Researcher: The target is a colicin immunity protein from Enterobacterales, with this sequence: MSIYLKDYIDSFIEKKITADEFADSYMSKWKCERDGNLLEKDEDHLSELLSSTFCLADMYNPDDDREEYELNEDQLRDGINKLVLDYLTKK

The starting binder is this nanobody: QVQLQESGGGLVQAGGSLRLSCAVSGISGNINAFYWYRQAPGKQRELVAIIVGYFIIRYADSAKGRFTISRDNTKNTVYLQMDNLKPEDTAVYYCNAIVLGVNYWGQGTQVTVSS

The predicted pose of the binder on its target:
């Protein structure tokens, strides 16, 4: 069970860590768990939250050259918060 | 085996509309994200629209206000509604589905907008 990925998401949502700290670190942690076959053990709704969060983190760009479809910190946090709320209502 | 099948392309006059579909088969589990890309002859493939989950939607600047991405909550199908089409929208349109970090691509569907 990937509870520490969920805890890491919560830390970002609660503003305990920045998007710069979160995005690359989350993706790296996620890939480690995927490659170790840990993600497939998660309950379906949790797995969906964790994998969709990876997709949002991948769209994060802190710099001024950000494309229209890319996310700044506030947009990343807002998107992930919506994913968490959706997860909680389905659980 | 996972397969993506685009449909809905064709020839349309400028100002017209088309609706593209992409159906995904051969998958067990949820699709985390869908992307629409397009590639015009002699140009690099460019992103058009993204949907993450069911409700987080982003558009490239070229598509904003004219194109709408959506997905069917009961099917593994994504759509691209294209309105007010312009000749510069002429391209092969590709869907891309993301499942647990793996990218799956369709073969593309041609959209041709005549002036």
């Amino acid at each position: 069970m990937s509870i520490y990925l969920k805890d890491y998401i919560d830390s970002f949502i609660e503003k305990k860590i920045t998007a710069d700290e979160f995005a690359d670190s989350y993706m790296s942690k996620w890939k480690c768990e995927r490659d170790g076959n840990l993600l497939e053990k998660d309950e379906d709704h949790l797995s969906e939250l964790l994998s969709s969060t990876f997709c949002l983190a991948d769209m994060y760009n802190p710099d001024d050259d950000r494309e229209e479809y890319e996310l700044n910190e506030d947009q990343l946090r807002d998107g992930i918060n919506k994913l968490v709320l959706d997860y909680l209502t389905k659980k | 085996q996972v397969q993506l099948q685009e449909s809905g392309g064709g020839l349309v006059q400028a100002g017209g509309s088309l609706r593209l579909s992409c159906a995904v088969s051969g998958i067990s589990g949820n699709i985390n994200a869908f992307y629409w890309y397009r590639q015009a002859p002699g140009k690099q493939r460019e992103l058009v629209a993204i949907i993450v989950g069911y409700f987080i939607i982003r558009y490239a600047d070229s598509a904003k206000g004219r194109f709408t991405i959506s997905r069917d909550n009961t099917k593994n199908t994504v759509y691209l509604q294209m309105d007010n089409l312009k000749p510069e929208d002429t391209a092969v349109y590709y869907c891309n589905a993301i499942v647990l970090g793996v990218n799956y691509w369709g073969q593309g569907t041609q959209v041709t907008v005549s002036s």

Where do they meet?

Modeller: On a mostly helical face of the target. Numbering runs sequentially along each chain, with no antibody scheme. The binder's CDR2 covers a hydrophobic patch around target Cys55, Leu56, Met59 and Leu83 and, with nearby framework residues, meets the target loop from Glu68 to Leu71. CDR1 lies by target Glu48 and Ser51, and CDR3 near target Cys55 and Trp30. All structures and binding outcomes here are computed, not measured.

Researcher: The first round changes binder Val52 to Arg and Tyr54 to Trp. What happens?

Modeller: The variant is expected to be a much weaker binder, so the start remains the running best. Val52 sits against target Ser52, Cys55 and Leu56, while Tyr54 only grazes the surface. The variant cannot be placed reliably. A long, charged arginine probably suits that patch poorly, though the two changes are not separated.

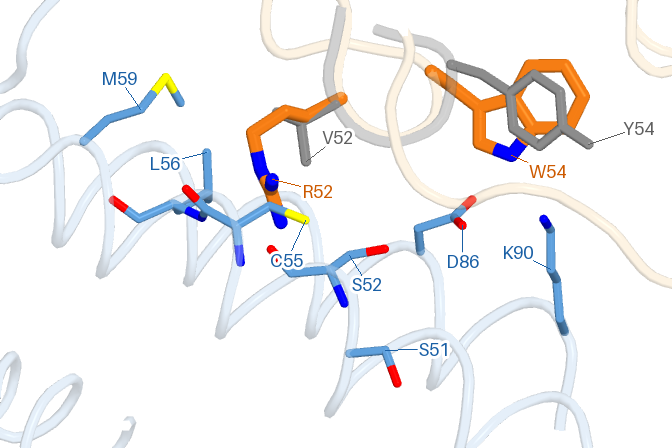
Val52 to Arg and Tyr54 to Trp, overlaid on the earlier pose, with old side chains gray, new ones orange and target residues, including Cys55, Leu56 and Asp86, blue. The close-ups each come from a single predicted structure, whose polar contacts are dashed; the description keeps to bonds found in a majority of the models.

Researcher: What about Ala33 to Tyr with Gly101 to Asn?

Modeller: A much weaker binder is expected again, and both are dropped. Binder Ala33 rests on target Cys55, and Gly101 skims target Trp30 and Arg34. There may be no room for a ring at 33, but without a dependable pose that is a guess.

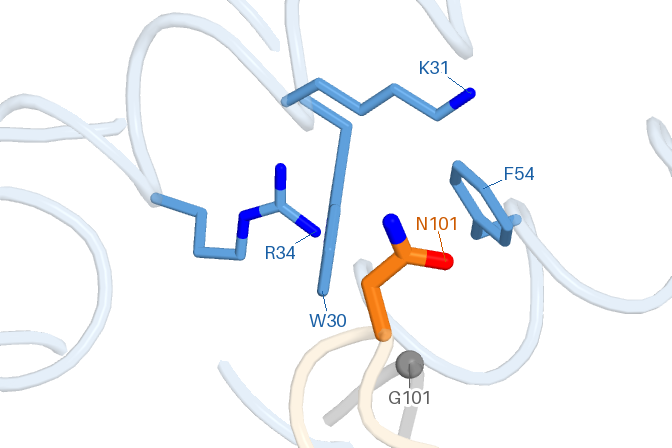
Gly101 to Asn near target Trp30, Arg34 and Phe54.

Researcher: And binder Ile56 to Val, in CDR2?

Modeller: This is expected to be a stronger binder and becomes the running best. Valine keeps target Leu56 and Gly79 and trades Leu83 for Lys82. Binder Asn32 also gains a hydrogen bond to the backbone of target Glu48. Losing one carbon may let the loop settle more comfortably.

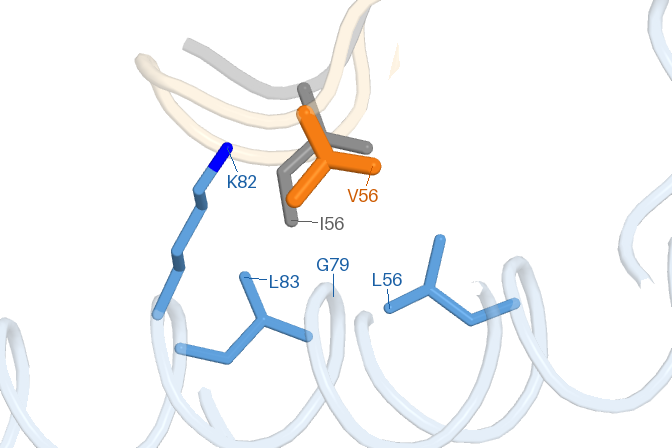
Ile56 to Val among target Leu56, Gly79, Lys82 and Leu83.

Researcher: How do Tyr35 to His, Tyr54 to Phe, Ile98 to Ser and Leu100 to Ala fare together?

Modeller: Predicted binding is about the same, and none is kept. Binder residues 35, 54 and 100 had only glancing contacts to lose. Ser98 gives up most of the isoleucine's contact with target Cys55, suggesting that this contact contributes little.

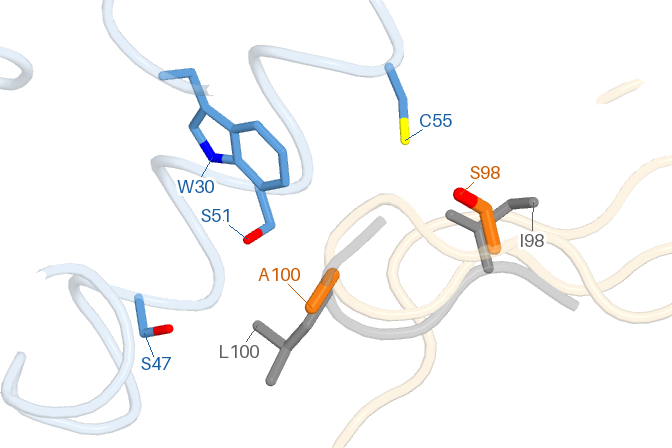
Leu100 to Ala and Ile98 to Ser beside target Trp30, Ser51 and Cys55.

Researcher: What does binder Val52 to Ile do?

Modeller: It is expected to make a weaker binder, so valine stays. Isoleucine retains target Ser52, Cys55 and Leu56 and adds Met59, but binder Asn32 loses its bond to target Glu48. The extra bulk may nudge a snug interface out of place, even while adding a contact.

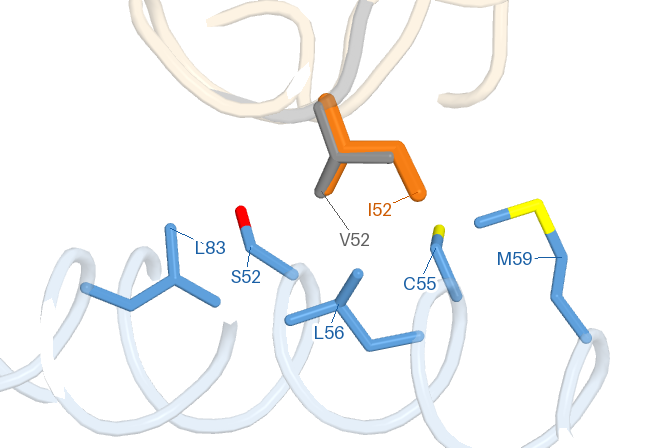
Val52 to Ile against target Ser52, Cys55, Leu56 and Met59.

Researcher: And Val52 to Ser, with Tyr35 to Thr?

Modeller: That pair is expected to give a much weaker binder and is discarded. No trustworthy pose emerges. Binder Tyr35 hardly reaches target Cys55, so the likelier cause is a small polar serine replacing valine on the hydrophobic patch, although Tyr35 could matter to the nanobody's own structure.

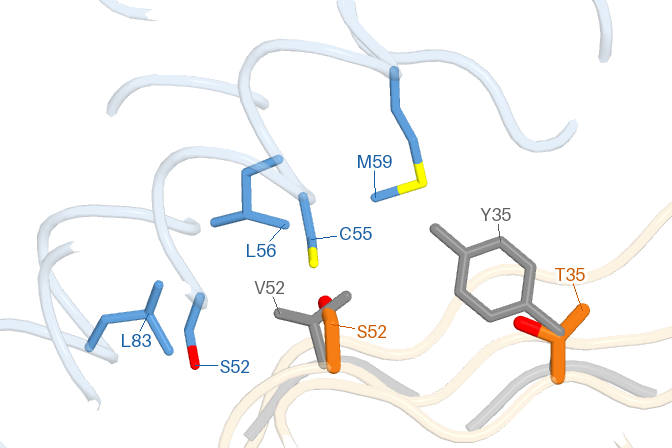
Val52 to Ser and Tyr35 to Thr, overlaid on the earlier pose, with target Cys55, Leu56 and Met59.

Researcher: What comes of Gly53 to His, in CDR2?

Modeller: It is expected to bind about as well, and glycine stays. Where glycine merely brushes target Leu83, histidine leans on it and hydrogen-bonds to target Glu48 and Asp86. However, binder Val56 loses target Gly79 and Lys82, and Asn32 loses its backbone bond, so gains and losses may cancel.

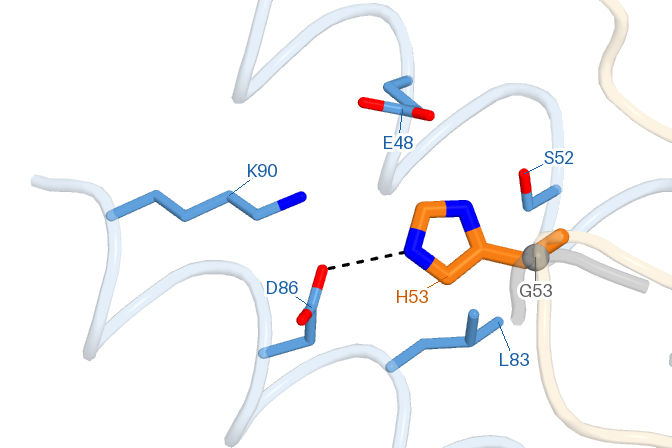
Gly53 to His with target Glu48, Leu83 and Asp86.

Researcher: The next round combines Asn30 to Tyr, Ala33 to Leu, Val52 to Ile and Tyr54 to Ala.

Modeller: The result is expected to be a much weaker binder, and nothing carries forward. It has no reliable pose. The changes remove binder Asn30, a hydrogen-bond partner of target Glu48, and enlarge two residues beside target Cys55. Crowding is plausible, but only Ile52 is known to be unfavorable alone.

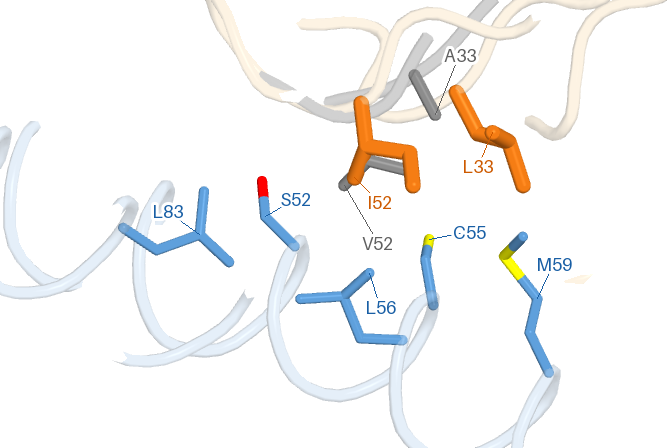
Val52 to Ile and Ala33 to Leu around target Ser52, Cys55 and Leu56.

Researcher: How about Gly53 to Glu with Phe55 to Trp?

Modeller: A much weaker binder is expected, so neither stays. Binder Glu53 hydrogen-bonds to target Ser52 but brings a negative charge close to target Glu48. Trp55 shifts from target Asp86 onto Gly79, Lys82 and Leu83, while binder Val56 loses the first two of those. Since histidine is tolerated at 53, repulsion or the larger ring at 55 seems likelier than simple loss of glycine.

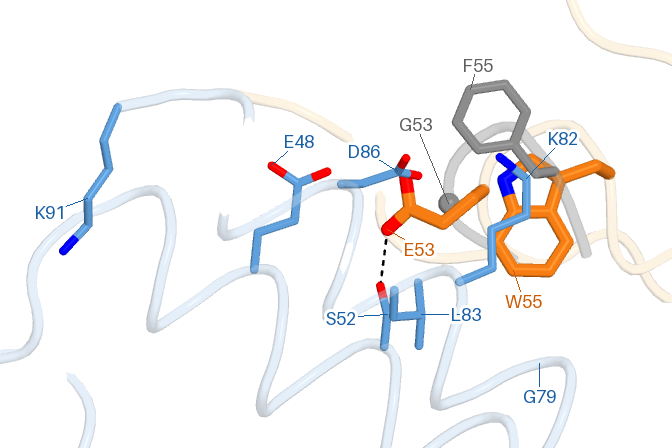
Phe55 to Trp and Gly53 to Glu with target Glu48, Ser52, Lys82 and Leu83.

Researcher: And binder Val56 to Ala?

Modeller: It is expected to be a much weaker binder, and valine remains. Alanine scarcely reaches target Leu56 and loses Gly79 and Lys82. With isoleucine also behind valine, this position appears to need a particular size.

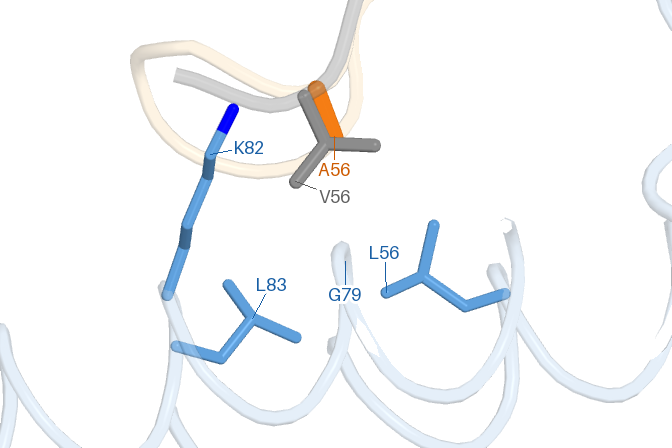
Val56 to Ala facing target Leu56, Gly79 and Lys82.

Researcher: What about Leu100 to Phe, in CDR3?

Modeller: Expected binding is essentially unchanged, so it is not adopted. Leucine lightly touches target Trp30, Ser47 and Ser51, whereas phenylalanine settles on target Leu39. That hydrophobic contact alone brings no clear benefit.

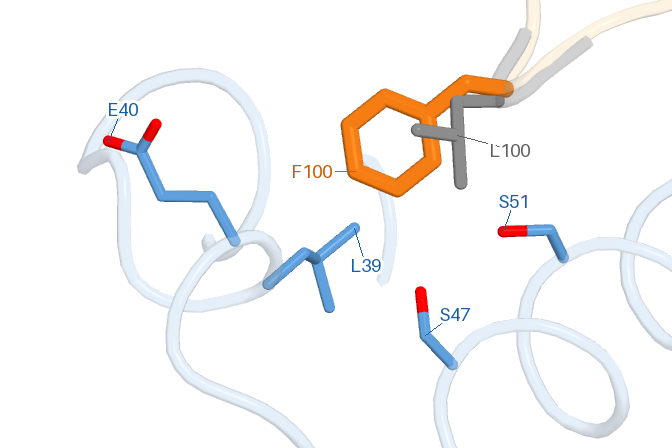
Leu100 to Phe near target Leu39, Ser47 and Ser51.

Researcher: Then Gly53 to Ala with Gly101 to Arg?

Modeller: This variant is expected to be a weaker binder and is set aside. Binder Arg101 makes firmer contact with target Trp30, while Ala53 still only grazes target Leu83. Binder Val56 and Asn32 lose contacts, but they do so with His53 too, without penalty, so the contacts leave this decline unexplained.

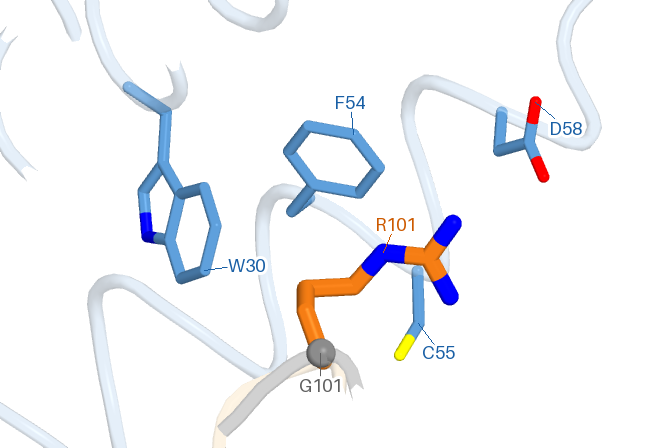
Gly101 to Arg beside target Trp30, Phe54 and Asp58.

Researcher: What follows from Phe55 to Tyr and Ile98 to Arg?

Modeller: Together they are expected to make a stronger binder, the new running best. Binder Tyr55 lies on target Asp86 as phenylalanine did. Arg98 keeps target Cys55, adds Phe54 and forms a salt bridge with target Asp58. Its long stem and charged tip seem suited to a hydrophobic patch with an acidic edge, though neither change is tested alone.

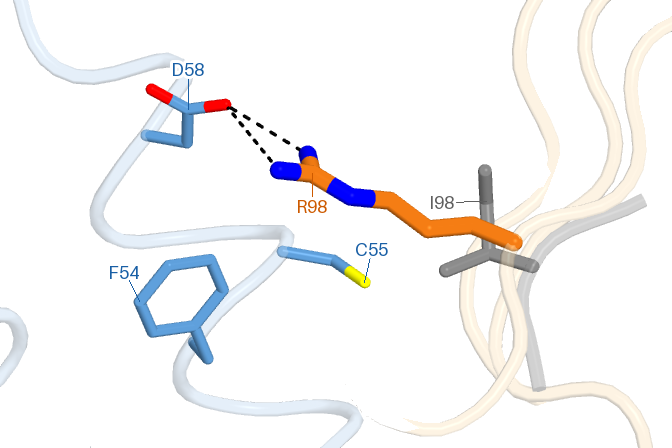
Ile98 to Arg with target Phe54, Cys55 and Asp58.

Researcher: And binder Gly101 to Ala?

Modeller: An equally strong binder is expected, more or less, so the running best stands. The added methyl turns glycine's faint contacts into packing against target Trp30 and Phe54, apparently too little to matter by itself.

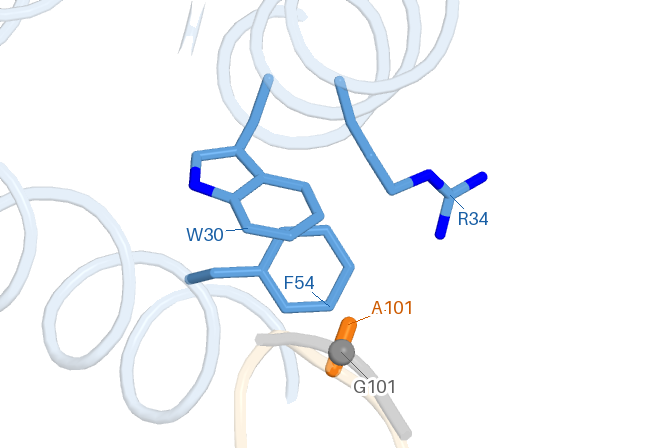
Gly101 to Ala by target Trp30, Arg34 and Phe54.

Researcher: What about Tyr54 to Asn, Tyr55 to His, Leu100 to Phe and Gly101 to Ala in one round?

Modeller: This design is expected to be a stronger binder, and all four enter the running best. Binder Phe100 meets target Leu39 and Ala101 meets target Trp30, while Asn54 and His55 only skim the area around target Asp86. Binder Asn32 regains its bond to target Glu48, but Arg98 loses its salt bridge. Each CDR3 change was neutral alone, so the gain may come from their pairing, the smaller CDR2 residues, or both.

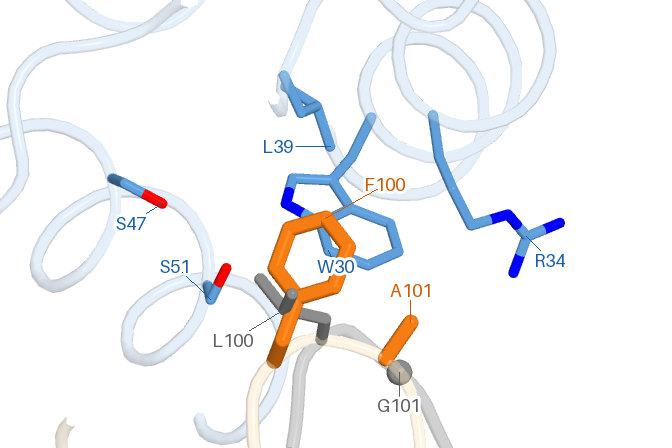
Leu100 to Phe and Gly101 to Ala near target Trp30, Arg34 and Leu39.

Researcher: How do binder Asn32 to His and Arg58 to Gly fare?

Modeller: They are expected to yield a much weaker binder and are rejected. Asn32 hydrogen-bonds to target Ser52 and the Glu48 backbone. Binder Arg58 bonds to the backbone of target Glu68, Tyr69 and Glu70 and lies against Met59, Tyr69 and Leu71. The variant has no convincing pose, plausibly because two anchors go at once; their shares are unknown.

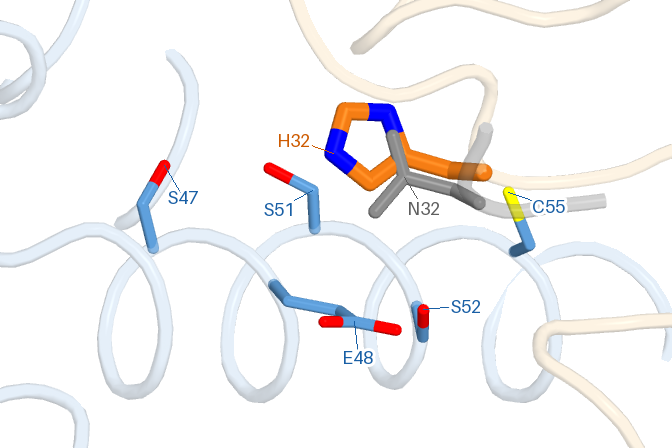
Asn32 to His among target Glu48, Ser51 and Ser52.

Researcher: And Ile50 to Thr, in CDR2?

Modeller: Binding is predicted to stay about level, and isoleucine is retained. Threonine keeps target Met59 but loses Tyr69. Binder Leu47 and Arg58 also cover that tyrosine, which may explain the tolerance.

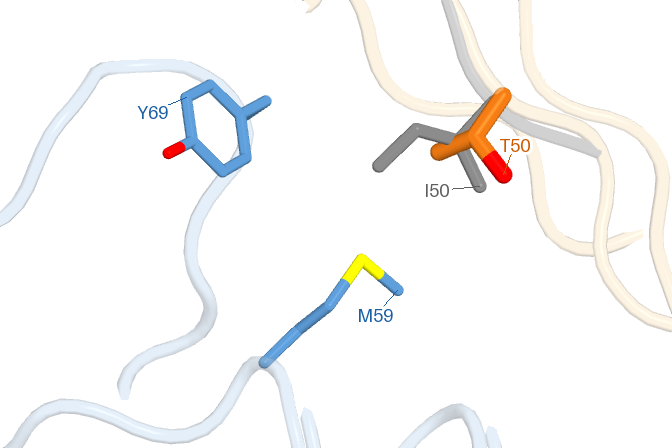
Ile50 to Thr beside target Met59 and Tyr69.

Researcher: What does changing binder Phe100 to Leu do now?

Modeller: It is expected to be a comparable binder, so phenylalanine stays. Contact with target Leu39 goes, as does binder Asn32's backbone bond, while Arg98 recovers its salt bridge to target Asp58. The earlier four-change gain therefore seems not to depend on Phe100.

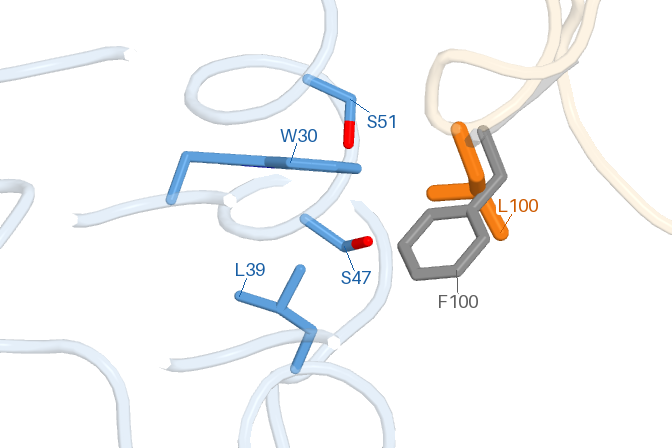
Phe100 to Leu with target Trp30, Leu39, Ser47 and Ser51.

Researcher: And binder Val56 to Pro?

Modeller: A much weaker binder is expected, and valine is kept. Proline holds none of valine's contacts with target Leu56, Gly79 and Lys82, and binder Val52 slips off target Cys55. Its constrained backbone probably reshapes CDR2.

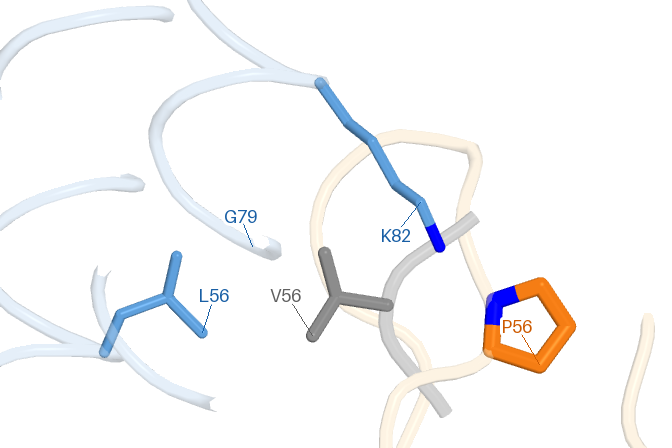
Val56 to Pro facing target Leu56, Gly79 and Lys82.

Researcher: Which design is best overall?

Modeller: The one from round fifteen, which is expected to be a much stronger binder than the start and has a confidently predicted interface. Its net changes are Tyr54 to Asn, Phe55 to His, Ile56 to Val, Ile98 to Arg, Leu100 to Phe and Gly101 to Ala.

Its sequence is: QVQLQESGGGLVQAGGSLRLSCAVSGISGNINAFYWYRQAPGKQRELVAIIVGNHVIRYADSAKGRFTISRDNTKNTVYLQMDNLKPEDTAVYYCNARVFAVNYWGQGTQVTVSS

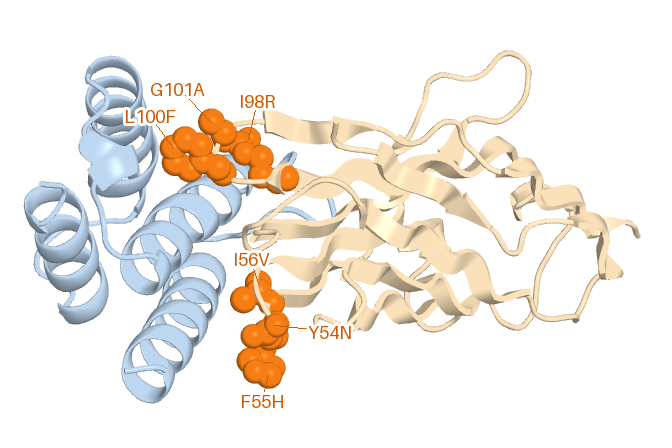
The whole final complex, with the target pale blue, the binder pale orange and side chains that differ from the start as orange spheres.

Researcher: So what does this target want from a binder?

Modeller: The predictions favor compact hydrophobic side chains on the patch around target Cys55 and Leu56, with valine the best tried at both binder positions 52 and 56. They also favor keeping the polar contacts on either side, though these are changed only in combinations: binder Asn30 and Asn32 by target Glu48, and binder Arg58 along the backbone of the target loop.

In CDR3, the favored design has arginine at 98 over target Phe54 and Cys55, and alanine at 101 against target Trp30. Binder position 100 accepts leucine or phenylalanine, 50 accepts isoleucine or threonine, and 54 and 55 can be smaller and polar.

The predictions argue against alanine or proline at binder 56 and extra bulk at 52. Less directly, they also disfavor a polar or charged residue at 52, a large one at 33, and a negative charge at 53 beside target Glu48.